Client: The target is a tetratricopeptide repeat protein from Shewanella, possibly a single domain of it. Its site combines an exposed strand with neighbouring helices and loops.

Target sequence: MKTLPTLIAASLLLASSPMVMADAAENSRYKMVLIEDTPGVDAIQSGDLIEGIELTKSAKHSAIDTYTRNLNLCVGYTKLSQFDVAEKACSDAVRMAVNEETLPSMRMRAYAFNNRGVMKVLANDNIGALEDFRQAAKATKDPIYKQNLTRLEAALNSLETGTL

Starting minibinder: GLTPEEVAAYRAAFESFASRKPRVFDGPPPPPGAPPDSPEVLAYRRRVYLPPSPEDARLDREEFERWLARKAA

Consultant: Every structure and binding effect here is computed, not measured. The binder's strand, residues 22 to 25, pairs with target M32 to L34. Its first and third helices cover the target's E100 to R109 stretch, and its second reaches target Q45. Each variant alters the parent, meaning the best design so far.

Client: Binder A13 grazes target L103. In the strand, R23 pairs with target L34 and salt-bridges D42, while V24 rests on target K31 and I144. Which way does affinity move with A13→P/R23→E/V24→P?

Consultant: Sharply downward in the prediction, with no reliable bound arrangement. Prolines can disrupt helices and strands, and glutamate may repel target D42, but their effects can't be separated.

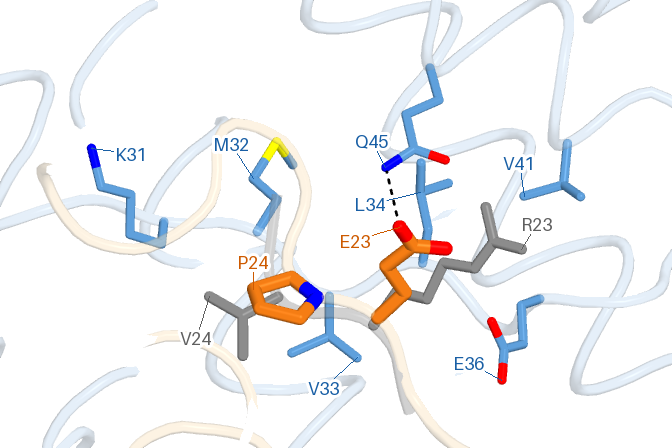
R23→E/V24→P near target K31, L34 and Q45, with old side chains gray, new ones orange and target residues blue. The close-ups each come from a single predicted structure, whose polar contacts are dashed; the discussion ignores those that don't recur across predictions.

Client: Binder F25 lies against target L34, Q45 and K79, D26 salt-bridges target K31, and Y44 hydrogen-bonds to target Q45. With F25→M/D26→R/Y44→A, would binding strengthen?

Consultant: No, it is predicted to weaken. M25 keeps the strand paired, but the binder shifts, R26 reaches target E26 beside the like-charged R29, and A44 loses the hydrogen bond. Binder R23 also loses its bridge to target D42, so several polar losses may contribute.

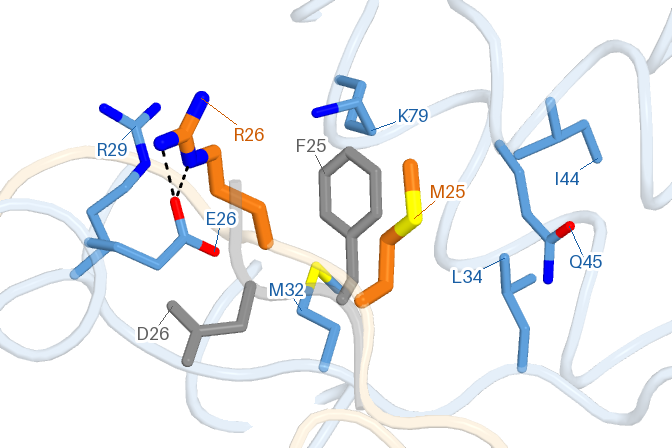
F25→M/D26→R with target E26, R29, M32 and K79.

Client: Binder D56, in the third helix, lightly brushes target M106 and T140 to D142. Tell me whether D56→Y improves affinity.

Consultant: No, predicted affinity drops, and the binder can't be placed with confidence. Perhaps the ring is too bulky for that gap.

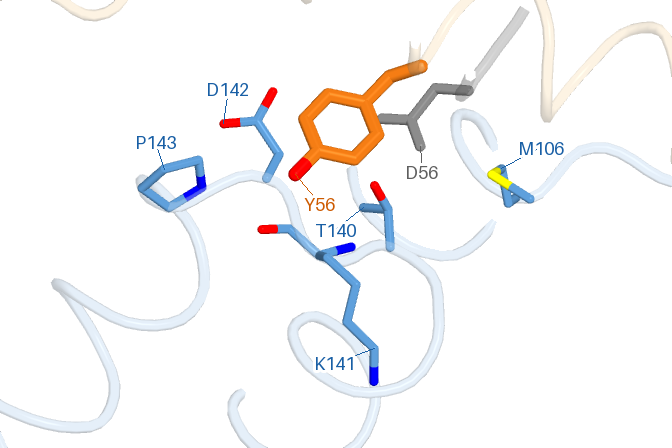
D56→Y beside target M106, K141 and D142.

Client: Does D26→S, replacing the loop aspartate that bridges to target K31, weaken the interaction?

Consultant: No, the modelled interaction is essentially unaffected. Serine still touches target K31, suggesting the salt bridge is dispensable. The parent stays.

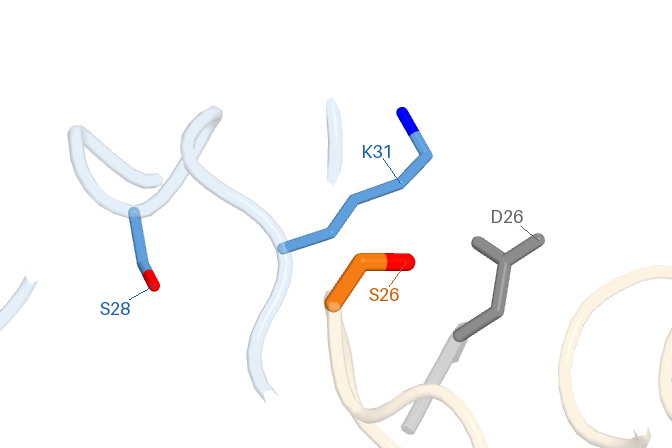
D26→S near target S28 and K31.

Client: In the third helix, L59 touches target M106, while E63 bonds to that residue's backbone and salt-bridges target R109. How would you describe the impact of L59→V/E63→R?

Consultant: Negative, the prediction suggests. V59 loses steady contact, R63 makes neither polar bond, and binder R70 parts from target E100. Reversing the charge near target R109 is a plausible cause.

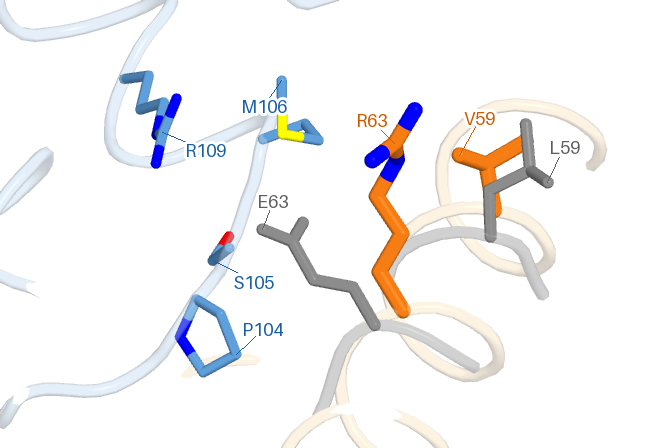
L59→V/E63→R with target P104, M106 and R109.

Client: In the strand, P22 touches target Y111, and F25 covers target L34, Q45 and K79. Where does affinity go with P22→V/F25→T?

Consultant: Upward, as computed, and this becomes the parent. V22 adds contact with target V33, while T25 keeps the pairing and hydrogen-bonds to target Q45 and K79. Both are beta-branched residues, which generally suit strands, so either could be helping.

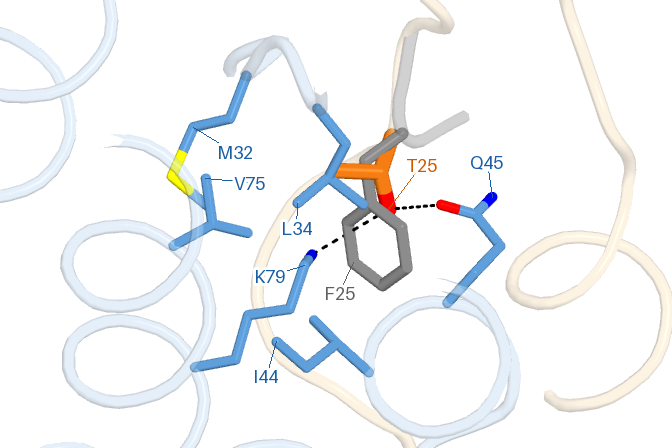
F25→T among target M32, L34, Q45 and K79.

Client: Binder loop residue P29 now touches target L49 and K79. Third-helix D60 bonds to target S105, the M106 backbone and R107. Would P29→T/D60→W strengthen binding?

Consultant: No, it is expected to weaken. T29 retains only target L49, and W60 lies against target M106 and R107 without the polar bonds. Bulk probably can't replace that network.

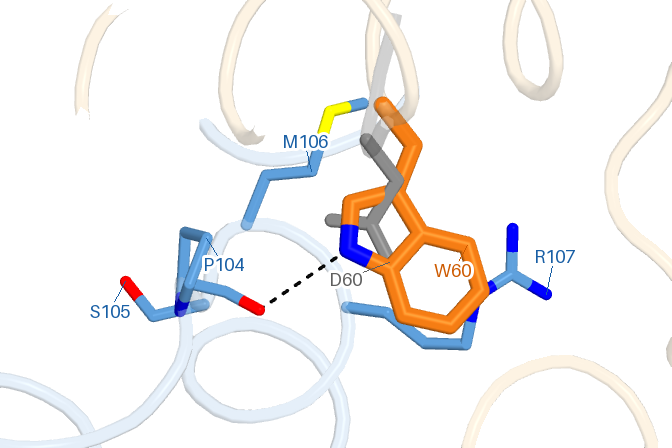
D60→W beside target S105, M106 and R107.

Client: Binder K21 and T25 make backbone hydrogen bonds with target E36 and M32, respectively. Tell me whether K21→Q/T25→P improves affinity.

Consultant: No, computed affinity falls. Q21 preserves its contacts, but P25 only touches target L34. Proline has neither an amide hydrogen for strand pairing nor a hydroxyl, which likely explains the drop.

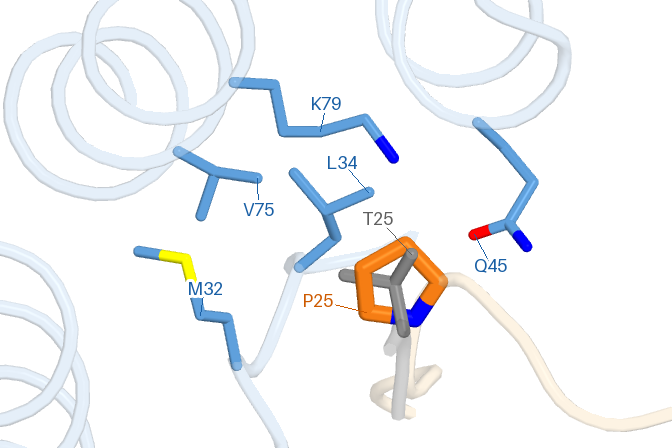
T25→P with target M32, L34 and K79.

Client: First-helix Y10 hardly reaches target L103. Does Y10→N weaken the interaction?

Consultant: No, the predicted interaction tightens, making this the parent. N10 remains peripheral. Elsewhere, binder P29 gains target G47 and binder F17 loses target Y67, but the contacts don't explain the gain.

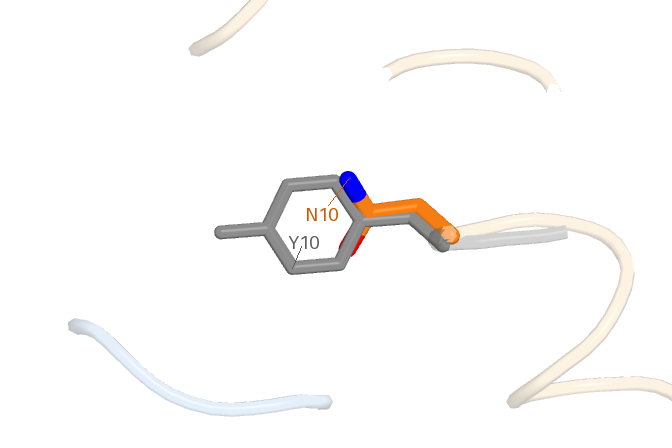
Y10→N, with no target residue near enough to draw.

Client: Binder N10 grazes target L103, loop residue P28 has no steady partner, and L59 touches target M106. What is the impact of N10→Y/P28→A/L59→K?

Consultant: Positive, by prediction, so all three carry forward, restoring Y10. The A28 backbone bonds to target K79, and binder P30 settles against target G47 and L49. K59 keeps target M106 despite the nearby positive charge of target K141. A more adaptable loop may help, though no substitution is isolated.

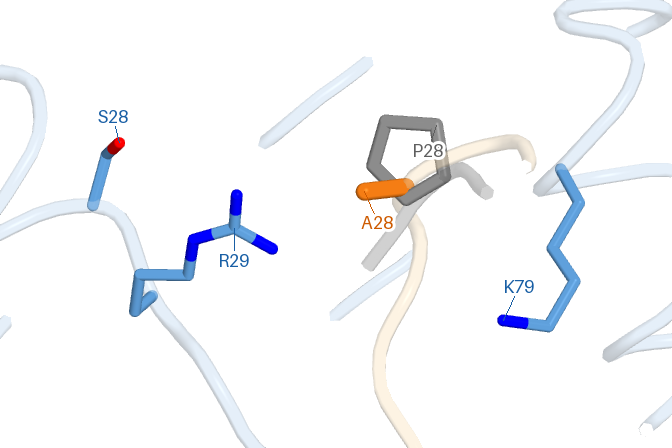
P28→A near target S28, R29 and K79.

Client: Binder loop residue G27 skims target Y30, V118 and L122, among others. Which direction does affinity take with G27→W?

Consultant: Downward, as modelled. Tryptophan nestles against those three and pairs with target Y30's backbone, but binder P30 loses target G47 and L49. The new contacts apparently don't repay rearranging the loop.

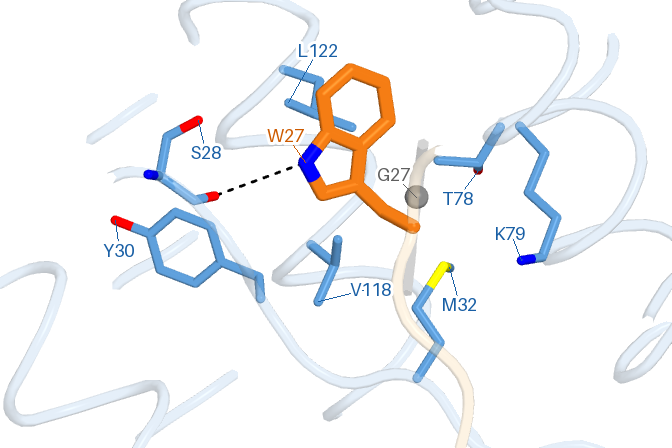
G27→W among target Y30, V118 and L122.

Client: Binder loop residue R20 bonds to target D65 and T68, G27 makes only glancing contacts, and Y44 now lies along target I44 to G47. Would R20→K/G27→S/Y44→K bind more strongly?

Consultant: No, weaker binding is predicted. S27 bonds to target S28 and Y30, but K20 keeps only target I35 and K44 disengages. Lysine probably can't reproduce arginine's hydrogen bonding or tyrosine's broad face. Binder P30 again loses its contacts.

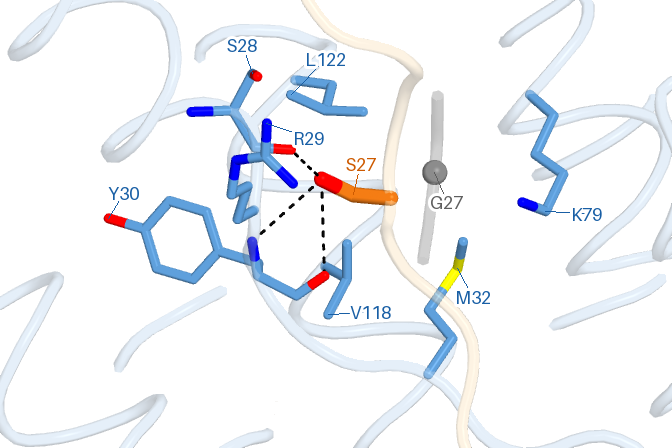
G27→S near target S28, R29 and Y30.

Client: Binder V22 sits against target V33 and Y111. Tell me whether V22→A improves affinity.

Consultant: No, predicted affinity drops. Alanine keeps target Y111 but loses V33. As a lone substitution, this suggests valine's extra hydrophobic reach matters, perhaps alongside its preference for strands.

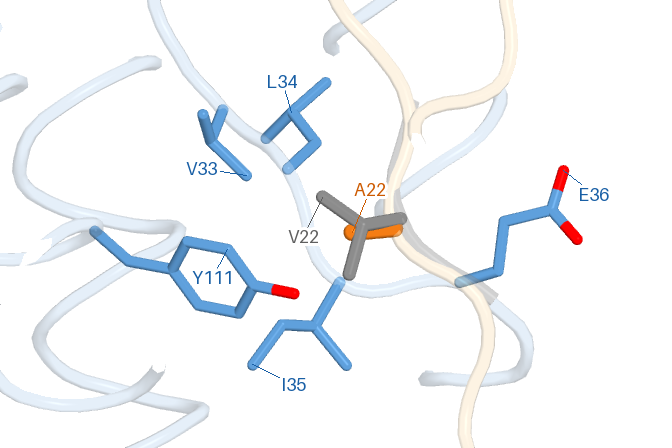
V22→A with target V33 and Y111.

Client: Binder Y10 brushes target L103, P29 now only skims target L49 and K79, and second-helix R45 bonds to target S46's backbone. Does Y10→T/P29→F/R45→N weaken the interaction?

Consultant: Yes, greatly, according to the prediction. T10 stays marginal and F29 meets target S28 and K79, while N45 disengages and binder Y44 and P30 lose contacts. The hold on target Q45 to L49 seems to loosen.

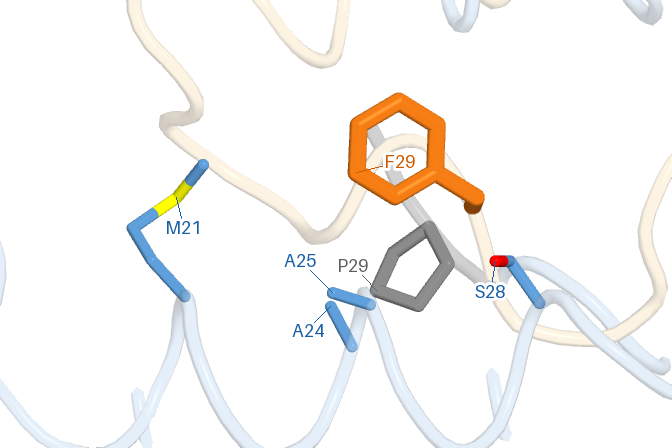
P29→F near target M21, A24, A25 and S28, with the old binder overlaid on the new pose.

Client: Binder loop residue Y49 hydrogen-bonds to target E36, and E63 holds target M106's backbone and R109. How would you describe the effect of Y49→L/E63→F?

Consultant: Most likely negative, as computed. Both replacements still touch the target but give up the polar bonds. As with E63→R, losing the carboxylate may matter, though neither variant isolates it.

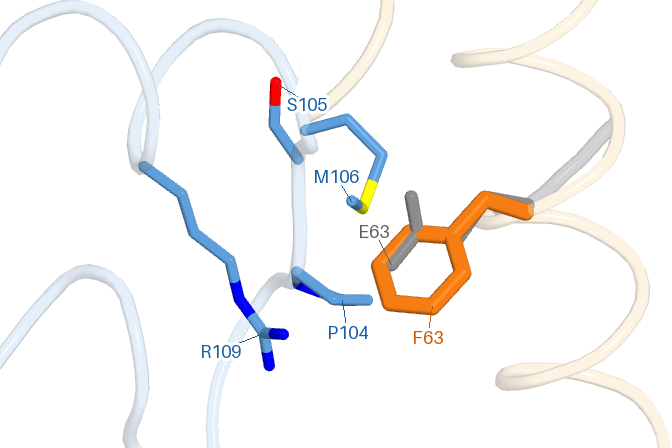
E63→F beside target P104, S105, M106 and R109.

Client: Binder A13 grazes target L103, loop residue L50 touches target D142 and I144, and K59 rests on target M106. Which way does A13→R/L50→M/K59→L move affinity?

Consultant: Downward in the prediction, although M50 adds target V33 and Y111, L59 keeps its packing and R13 stays peripheral. Binder D56 nears the like-charged target D142, but the contacts offer no clear explanation.

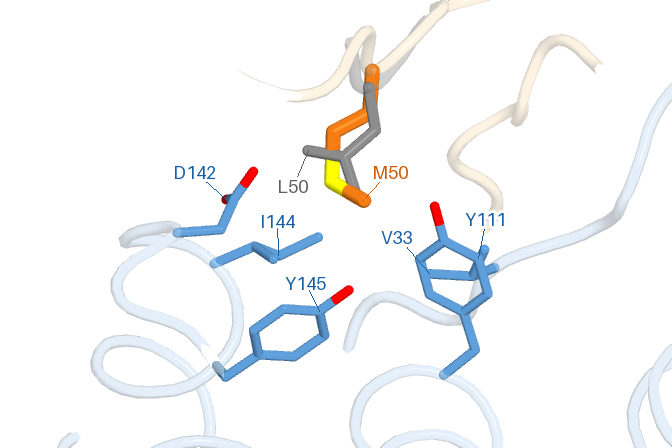
L50→M among target V33, Y111, D142 and I144.

Client: Binder V22 touches target V33 and Y111, A28 bonds to target K79, and D60 grips target S105 to R107. Would V22→P/A28→P/D60→E strengthen binding?

Consultant: No, it is predicted to weaken greatly. P22 loses target V33, P28 loses the bond to target K79, and E60 keeps its salt bridge but misses target M106's backbone. Glutamate may be too long, though the two restored prolines could share the blame.

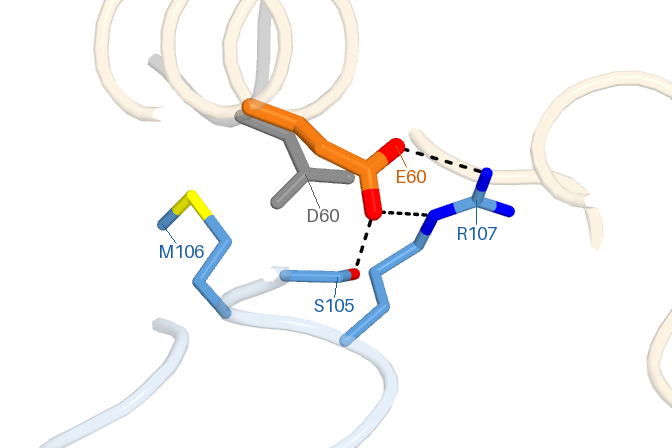
D60→E with target S105, M106 and R107.

Client: Which design comes out best overall?

Consultant: The one carrying P22→V/F25→T/P28→A/L59→K. It is predicted to bind far better than the start, with a confidently modelled interface.

Final sequence: GLTPEEVAAYRAAFESFASRKVRVTDGAPPPPGAPPDSPEVLAYRRRVYLPPSPEDARKDREEFERWLARKAA

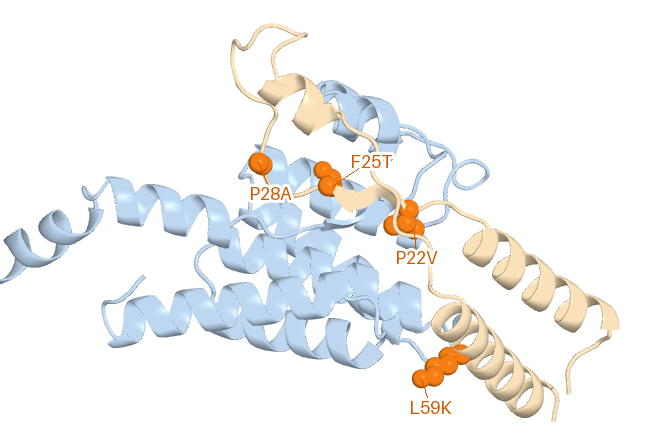
The whole final complex, target pale blue and binder pale orange, with side chains that differ from the start as orange spheres.

Client: What does this target want from a binder?

Consultant: The predictions favor a strand paired along target M32 to L34. On the binder, that means valine at 22 to reach target V33 and Y111, arginine at 23 for the acidic target E36 and D42, and probably a small hydrogen-bonding threonine at 25. Nearby, they favor binder R20 facing target D65, small residues at 27 and 28, and binder P30, Y44 and R45 against target Q45 to L49.

In the third helix, they favor acidic D60 and E63, which bond to target M106's backbone and pair with target R107 and R109. Binder aromatics F14, F64 and W67 cover target L103 and P104, though no variant tests them. The predictions argue against proline in the strand, bulk at binder 27 or 56, and trading well-placed polar bonds for larger side chains that merely touch the target.